# Tuning an antibody Fv against a putative gamma-glutamylcyclotransferase

The target is a putative gamma-glutamylcyclotransferase from Bacteria candidate phyla.

Target sequence: MRGPSGNSRPCSVAGDDLLFVYGTLMRGFRLHALLEGRATYLTEATTPGLLFDLGSYPAALKSATGKIRGEVYRLADPGLWRALDSAEGSQYHREQAGIEQASGGRVGAYVYWYVGPLDGAVPIPGGDYRAHAPVRSIHHR

Starting Fv, numbered sequentially along each chain: VH: EVQLQQSGAELVRAGSSVKMSCKASGYTFTYSQINWVKQRPGQGLEWIGYIQALIDYTKYNEKFKGKTTLTVDKSSSTAYMQLRSLTSEDSAVYFCARLAGPSPRRSKFYWGQGTTLTVSS VL: DIQMTQTTSSLSASLGDRVTISCRASQDISKKLNWYQQKPDGTVSLLIYYADNLQSGVPSRFSGSGSGTDYSLTISNLEQEDIATYFCQQDKSTPFTFGGGTKLEIK

Backbone model:
């Protein structure tokens, strides 16, 4: 994997500080506070996969089909990974995936993929949790 | 109220392979995470791994990675476990267990009846 | 890996007794702890999930408690049908691991 484009500082861990979020960690959702002051929003993006609503939070399943919309963040605090891993638990698996940015460029970013049961889950065919969940509490300014 | 029916007892020779099955009923099979557990006589329970049936995602206990392969057949709602290069250490009862539930805090394991494997020299 | 320890491997008690089976995790498992009963015929069934929730159809004389690293299963008013081996299991992280089991005998 090559390092970040447009920056002359290549690193063997380039992209290891990027997180793609698609659910309750996005701006305007209840767990976004975990990122505040510890991560920087970069862009909207998509990644291949299937999205389901589990009732209180979504599940993204890694798949070559489907498309999930979300947001990419750069983590300033490496300790945040431990906090996020603990919050997601054993039914989520963190793994890097190819992320298509709104600008058409591609980056690698970590995704919390769901690997648990889907009993009672509701498919989100458009892969867009923000459109599916009725949450518009934050003024965009 | 058995939701998982496992295949019958197996007697096989050392060095061979065996494939046992776990057939689900009464639920949407592809929504299931199917786990496998080994119990040797007089010993405790060891988790082998699971497969998430919708996407064929597998996770193995490192101890079993070279020994086992987990698969599913969605059309027959059946999960399979293949064990290879059998030795006497593989003689055990093998359970399948379906993880199900509406949320991570209320997920529960539902067990099959077990399949006894005897490996002969 | 999270190790699960049941220090009592065998327990003998009388009908009507109250018994408590302990289970300790090597690190905090945040109540992600299940209790199973294995009858002498080998049948395994769920008793308690998420440390203290009673599974549907399980008699109310069974109860679970605990948090962090220390958990217990209590059986009150012991009955003949409670002859079994009891296992704890954590589902906080893979590999999911089990305690060594506690075999309950009734005199």
């Amino acid at each position: 994997m090559r390092g970040p484009s447009g920056n002359s500082r290549p690193c063997s861990v380039a992209g290891d500080d990027l997180l793609f979020v698609y659910g309750t960690l996005m701006r305007g959702f209840r767990l976004h506070a975990l990122l505040e002051g510890r991560a920087t929003y970069l862009t909207e993006a998509t990644t291949p996969g299937l999205l389901f609503d589990l009732g209180s939070y979504p599940a993204a399943l890694k798949s070559a089909t489907g498309k999930i919309r979300g947001e990419v963040y750069r983590l300033a605090d490496p300790g945040l990974w431990r906090a996020l891993d603990s919050a997601e638990g054993s039914q989520y698996h963190r793994e890097q995936a190819g992320i298509e940015q709104a600008s058409g460029g591609r980056v690698g970013a970590y995704v919390y993929w769901y690997v648990g049961p889907l009993d009672g889950a509701v498919p989100i065919p458009g892969g867009d949790y923000r459109a599916h969940a009725p949450v518009r509490s934050i003024h965009h300014r | 109220e058995v939701q998982l029916q496992q295949s019958g007892a197996e007697l096989v020779r050392a060095g061979s392979s065996v494939k046992m099955s776990c057939k689900a009923s009464g639920y949407t099979f592809t929504y299931s995470q199917i786990n496998w557990v080994k119990q040797r006589p007089g010993q405790g329970l060891e988790w082998i791994g699971y497969i998430q049936a919708l996407i064929d995602y597998t996770k193995y206990n490192e101890k079993f990675k070279g020994k086992t392969t987990l698969t599913v057949d969605k059309s027959s709602s059946t999960a399979y476990m293949q064990l290879r290069s059998l030795t006497s250490e593989d003689s055990a009862v093998y359970f399948c267990a379906r993880l199900a539930g509406p949320s991570p805090r209320r997920s529960k394991f539902y067990w099959g009846q077990g399949t006894t494997l005897t490996v002969s020299s | 890996d999270i190790q699960m320890t049941q220090t009592t491997s065998s327990l003998s008690a009388s009908l009507g007794d109250r018994v408590t089976i302990s289970c300790r995790a090597s690190q905090d498992i945040s109540k992600k702890l299940n209790w199973y009963q294995q009858k002498p015929d080998g049948t395994v069934s769920l008793l308690i999930y998420y440390a203290d929730n009673l599974q549907s159809g399980v008699p109310s004389r069974f109860s679970g408690s605990g948090s962090g690293t220390d958990y217990s299963l209590t059986i009150s008013n012991l009955e003949q049908e409670d002859i079994a081996t009891y296992f704890c299991q954590q589902d906080k992280s893979t590999p999911f691991t089990f305690g060594g089991g506690t075999k309950l005998e009734i005199k």

Every structure and binding effect described here is computed, not measured.

## 1. VH Q33→L and VH P102→Q

With VH Q33→L and VH P102→Q, predicted binding is essentially unchanged. VH Q33 hydrogen-bonds to the backbone of target V115, whereas leucine, lacking a polar group, rests against target G116 and P117. VH P102 only grazes target L54 and D119, and glutamine finds no stable partner there. Gains and losses elsewhere may cancel out. The starting design remains the current lead.

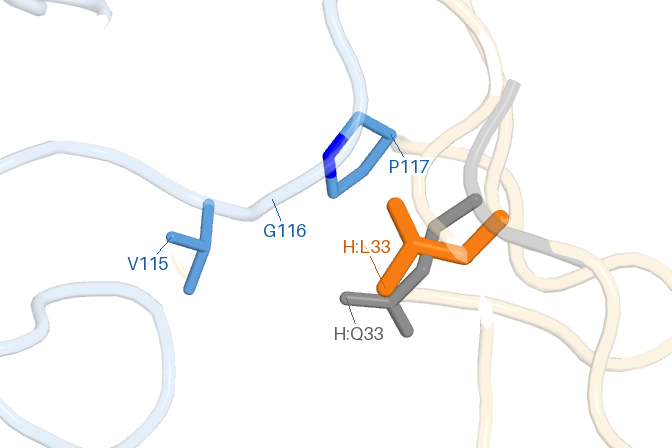
VH Q33→L with target V115, G116 and P117, showing the old side chain in gray, the new in orange and target residues in blue. In every panel, a dashed line is a polar contact in that particular model; the text counts only contacts that most of the models share.

## 2. VH P102→L

VH P102→L is predicted to improve binding. Where proline hardly reaches the target, leucine nestles against target L54 and the loop from L118 to A121, and makes a backbone hydrogen bond to target Y57. The gain probably comes from burying a larger nonpolar side chain, perhaps helped by freeing the backbone from proline's ring. This mutant becomes the current lead.

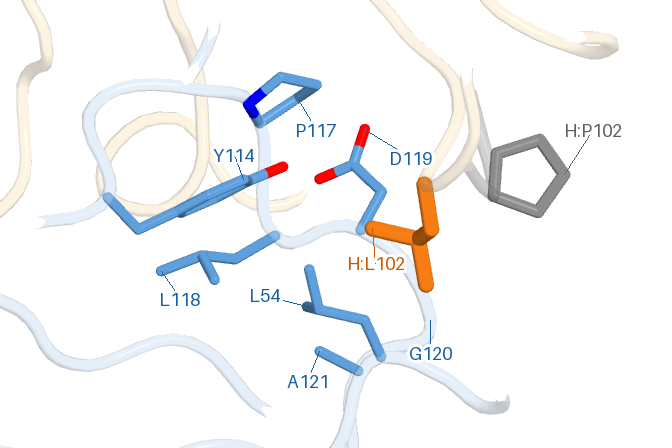
VH P102→L with target L54, Y114 and the stretch from P117 to A121.

## 3. VH Y31→F and VH Y50→S

The pair VH Y31→F and VH Y50→S is strongly disfavored by the calculation. In the current lead, VH Y31 in CDR-H1 lies against target F52, L118 and D119 and shares a main-chain hydrogen bond with L118. Phenylalanine, without the hydroxyl, retains only the L118 interactions. In CDR-H2, VH Y50 covers target V115, which serine seems too short to reach. Either loss could matter.

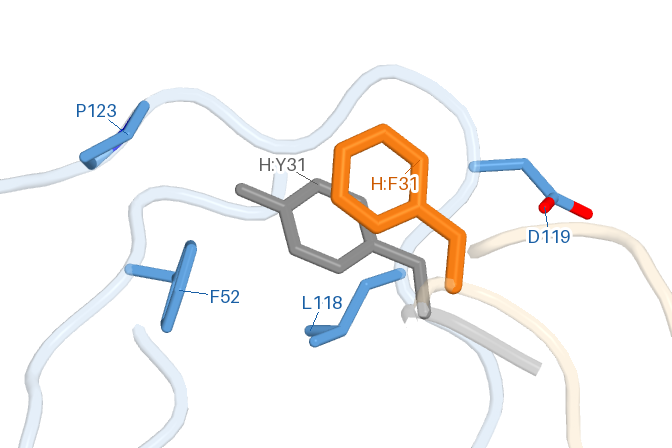
VH Y31→F beside target F52, L118 and D119.

## 4. VH Y31→F and VH L99→G

Combining VH Y31→F with VH L99→G is computed to be very unfavorable. Phenylalanine again loses target F52 and D119. In CDR-H3, glycine gives up most of leucine's packing against target P117, and VH L102 slips away from target L118, G120 and A121. Glycine's flexibility may loosen the loop, though its effect cannot be separated from the other change.

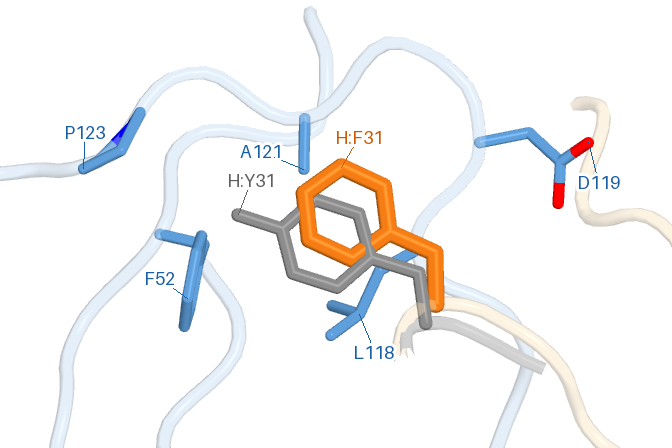
VH Y31→F with target F52, L118, D119 and A121.

## 5. VH Y27→M, VH Y31→I and VH Y50→N

The mutant carrying VH Y27→M, VH Y31→I and VH Y50→N is expected to be a much weaker binder. Methionine drops a marginal contact with target D119. Isoleucine holds target L118 and D119 but misses F52, and asparagine leaves target V115. Nearby, VH L54 also loses target F52, and VH Q52 loses its hydrogen bond to the backbone of target G116. Poorer coverage of the nonpolar surface is a plausible cause.

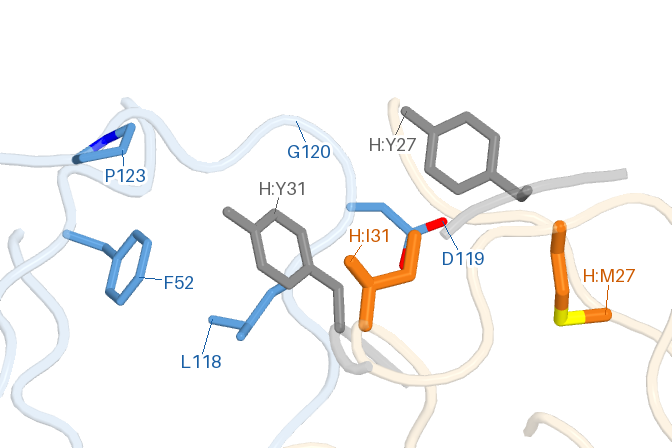
VH Y31→I and VH Y27→M with target F52, L118 and D119.

## 6. VH L99→M

On its own, VH L99→M is predicted to impair binding. Leucine and methionine both sit against target P117, so the contacts do not explain the difference. The longer, more flexible methionine may simply fit less comfortably.

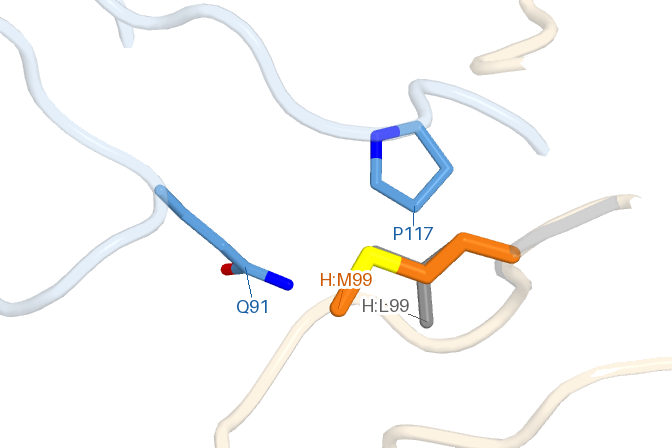
VH L99→M next to target Q91 and P117.

## 7. VH Y27→L, VH L99→A and VL D91→K

Together, VH Y27→L, VH L99→A and VL D91→K are favored by the calculation. VH L27 gives up tyrosine's faint contact with target D119, while VH A99 still meets target P117, suggesting that a methyl group is enough there. VL K91 makes a backbone hydrogen bond to target S90, which aspartate only brushes in the current lead.

Elsewhere, VH Q33 settles against target G116, and the backbone of VH G101 replaces VH S107 in hydrogen-bonding to target Q91. No single change can take the credit, and all three pass into the current lead.

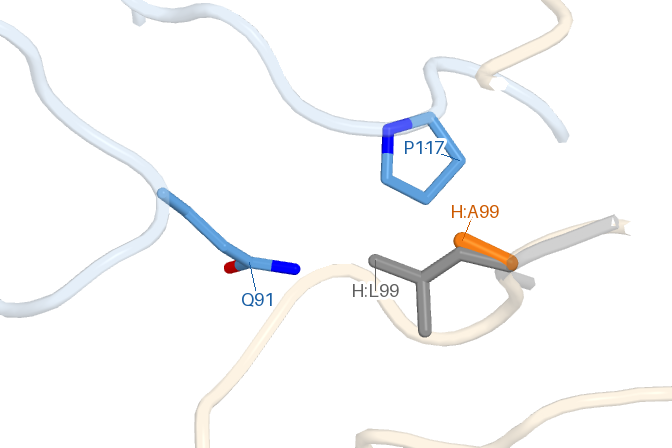
VH L99→A next to target Q91 and P117.

## 8. VH Y31→W, VH L54→I and VH S107→H

The set VH Y31→W, VH L54→I and VH S107→H is computed to be highly unfavorable. Despite its size, tryptophan fails to keep tyrosine's contact with target F52. VH L54 spans target F52 and L61, but isoleucine, which branches closer to the backbone, only skims L61. VH H107 reaches target P117 where serine has no lasting contact, while VH A99 loses that proline. Uncovering target F52 may be the main cost.

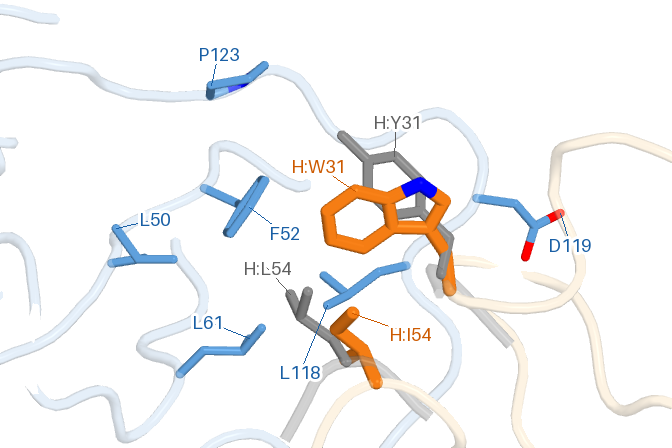
VH Y31→W and VH L54→I with target F52, L61, L118 and D119.

## 9. VH Q52→S and VH L102→K

VH Q52→S with VH L102→K is predicted to impair binding severely. In the current lead, VH Q52 leans on target V115 and hydrogen-bonds to the G116 backbone, while VH L102 occupies the patch around target L54 and L118. The mutant cannot be placed reliably, so its contacts are unknown. Serine may be too short for that hydrogen bond, and lysine would bring a charge into largely nonpolar surroundings.

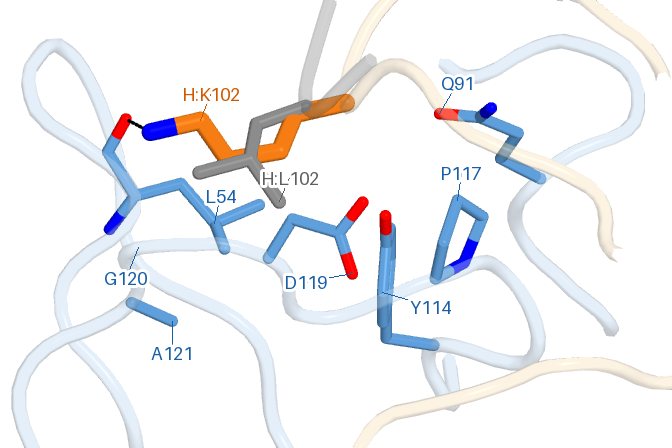
VH L102→K with target L54, D119, G120 and A121.

## 10. VH Y31→S and VH Y50→H

A far weaker binder is expected from VH Y31→S plus VH Y50→H. Serine preserves the interactions with target L118 and D119 but loses F52, and histidine does not maintain tyrosine's contact with target V115. The main-chain hydrogen bond to target L118 needs no particular side chain, so its survival says little about whether a replacement is suitable.

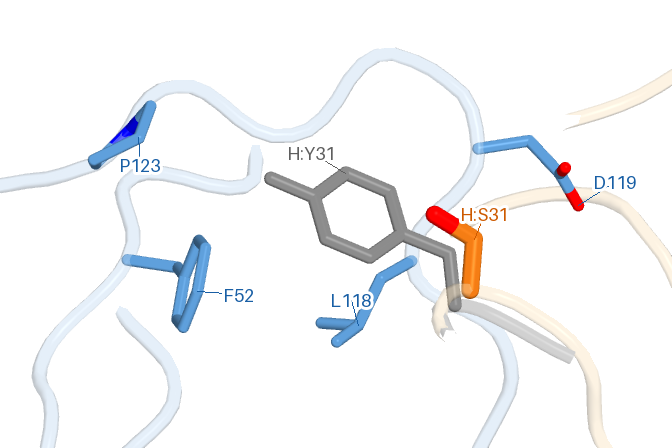
VH Y31→S beside target F52, L118 and D119.

## 11. VH I55→Y and VH L102→W

The calculation strongly disfavors VH I55→Y paired with VH L102→W. Bulky rings replace the aliphatic side chains that meet target L61 and the patch around target L54, respectively. No dependable binding arrangement emerges, so crowding is only a guess. Hydrophobicity alone does not appear to guarantee a fit.

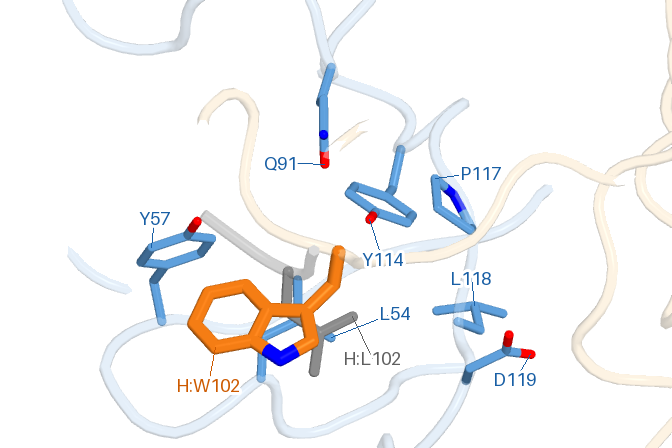
VH L102→W with target L54, Y57, Y114 and L118.

## 12. VH A99→R and VH L102→E

Introducing VH A99→R and VH L102→E is predicted to impair binding greatly. Arginine keeps alanine's contact with target P117 and adds Q91, but VH G101 loses its hydrogen bond to that glutamine. Glutamate retains none of leucine's contacts, probably because a carboxylate is costly to take out of water and bury against a nonpolar surface.

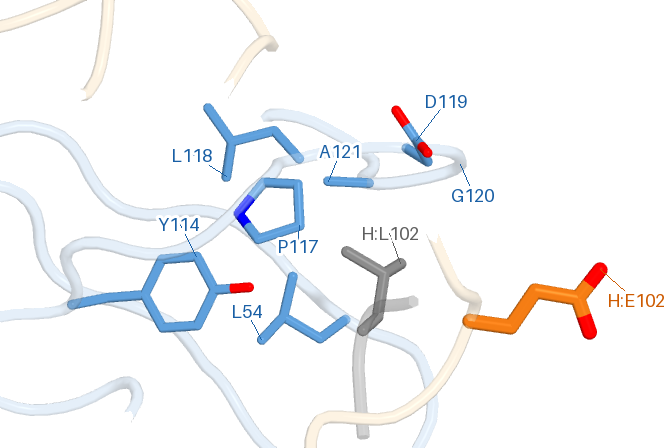
VH L102→E with target L54 and the stretch from P117 to A121.

## 13. VH Y31→K, VH Y50→E and VL K92→S

VH Y31→K, VH Y50→E and VL K92→S are jointly computed to be very unfavorable. Like the earlier replacements at VH 31, lysine holds target L118 but loses F52. Glutamate makes only glancing contact with target V115, a nonpolar residue likely better served by tyrosine's ring. VL 92 just brushes target S90 before and after, which points toward the VH changes as the cause.

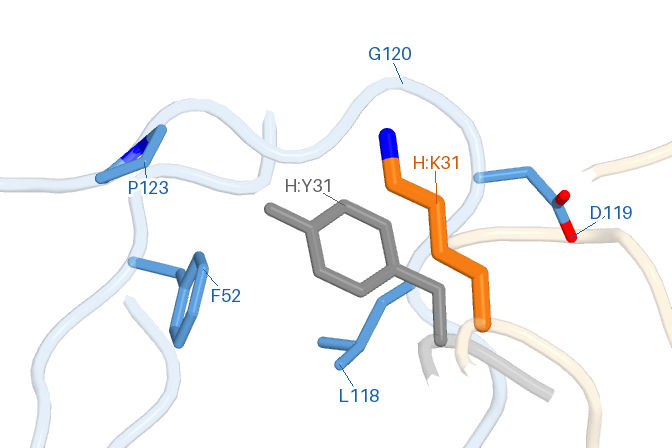
VH Y31→K beside target F52, L118 and D119.

## 14. VH I55→Y, VH Y57→Q and VL K92→H

With VH I55→Y, VH Y57→Q and VL K92→H, the Fv is expected to be a much weaker binder. In the current lead, VH I55 touches target L61, VH Y57 lies against target H93 and V115 while hydrogen-bonding to H93, and VL K92 is peripheral. The modelled complex is too uncertain to reveal new contacts. Added bulk at VH 55 or the missing ring at VH 57 could unseat CDR-H2.

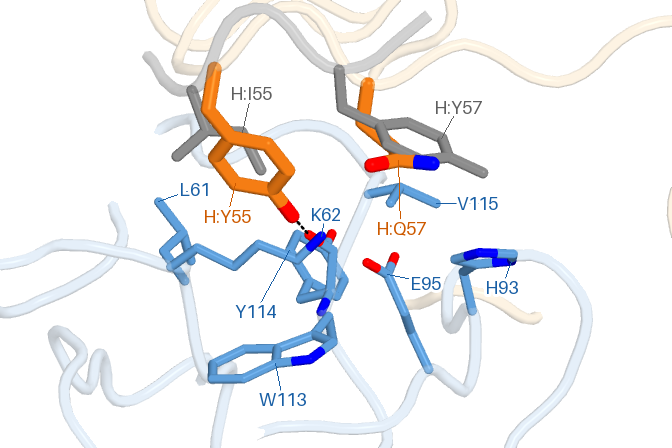
VH I55→Y and VH Y57→Q with target L61, H93 and V115.

## 15. VH L54→M and VL Q55→E

The combination of VH L54→M and VL Q55→E is computed to be favorable. Methionine keeps leucine's contacts with target F52 and L61 and extends to L118, its longer, unbranched chain apparently bridging the strand residues and the loop. VL 55 has no stable target contact in either form. The contacts therefore point to methionine, although a longer-range effect of the new charge is possible. Both changes join the current lead.

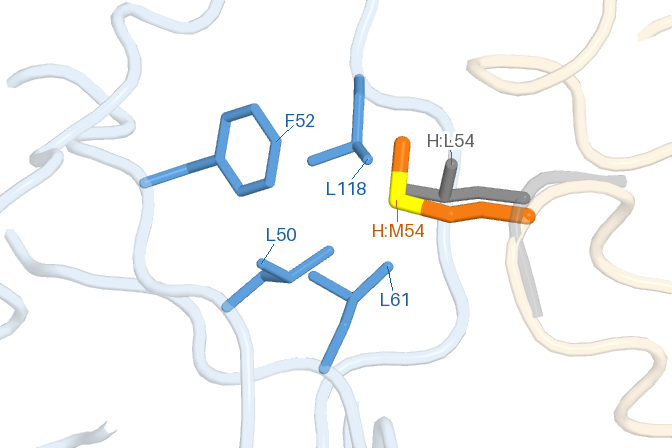
VH L54→M with target L50, F52, L61 and L118.

## 16. VH Q33→F and VL K92→R

VH Q33→F alongside VL K92→R is heavily disfavored by the calculation. The Fv docks differently, with VH 33 leaving target V115, G116 and P117 for target F52 and the stretch from L118 to A121. The faint contact of VL 92 moves from target S90 to Q91 and P117. Phenylalanine cannot supply glutamine's hydrogen bond and may be too large for the original site.

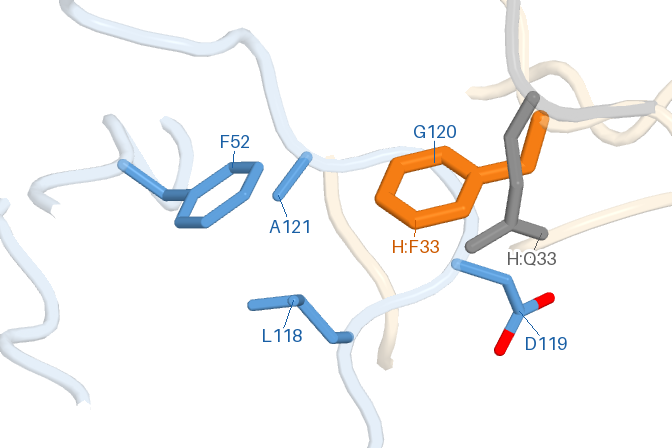
VH Q33→F, with the old binder superimposed on the new pose, beside target F52 and L118 to A121.

## 17. VH S103→V

VH S103→V is computed to be roughly neutral. Serine lightly touches target Y57 and Q91, whereas valine sits against Y57, but neighboring VH L102 loses its backbone hydrogen bond to that tyrosine. These effects may offset each other, and the change is not kept.

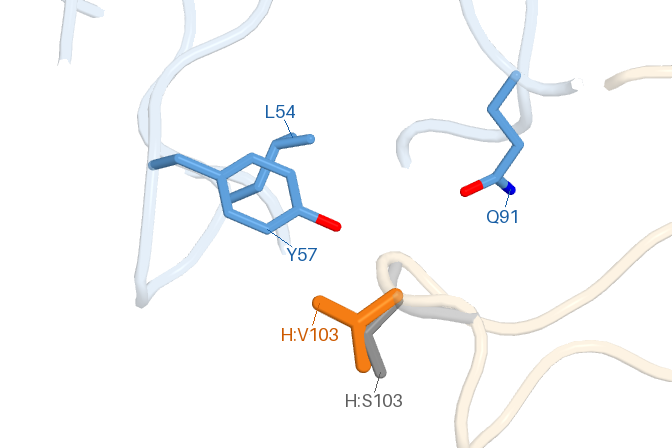
VH S103→V with target L54, Y57 and Q91.

## The final design

The best design overall is mutant 15, which is expected to be a much stronger binder than the starting Fv. It carries Y27→L, L54→M, L99→A and P102→L in VH, and Q55→E and D91→K in VL. Its interface is modelled with confidence.

Final sequence: VH: EVQLQQSGAELVRAGSSVKMSCKASGLTFTYSQINWVKQRPGQGLEWIGYIQAMIDYTKYNEKFKGKTTLTVDKSSSTAYMQLRSLTSEDSAVYFCARAAGLSPRRSKFYWGQGTTLTVSS VL: DIQMTQTTSSLSASLGDRVTISCRASQDISKKLNWYQQKPDGTVSLLIYYADNLESGVPSRFSGSGSGTDYSLTISNLEQEDIATYFCQQKKSTPFTFGGGTKLEIK

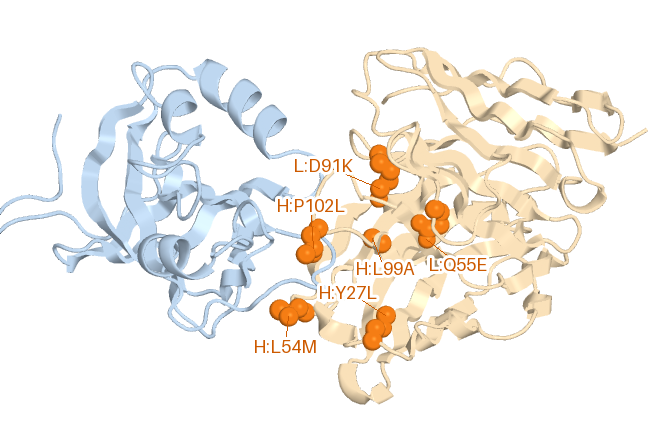
The final complex, with the target in pale blue, the binder in pale orange and side chains that differ from the start as orange spheres.

## What this target wants from a binder

The predictions favor well-fitted nonpolar side chains around the target loop from V115 to A121. The clearest case is leucine at VH 102, whose benefit is seen in isolation. The preferred design also has methionine at VH 54 across target F52, L61 and L118, isoleucine at VH 55 on target L61, and a small alanine at VH 99 on target P117.

They also favor keeping tyrosine at VH 31 for target F52, at VH 50 for target V115, and at VH 57 for target H93 and V115, although none is replaced alone. Polar groups complete the modelled interface: VH Q33 and Q52 hydrogen-bond to the target loop's backbone, VH R98 forms a salt bridge with target D119, and the backbone of VH G101 bonds to target Q91. VL plays a smaller part, with its F96 against target S90.

The calculations argue against methionine at VH 99. More tentatively, because these changes come in combinations, they argue against a charge or tryptophan at VH 102, large rings at VH 33 or 55, glycine or arginine at VH 99, and replacements that uncover target F52.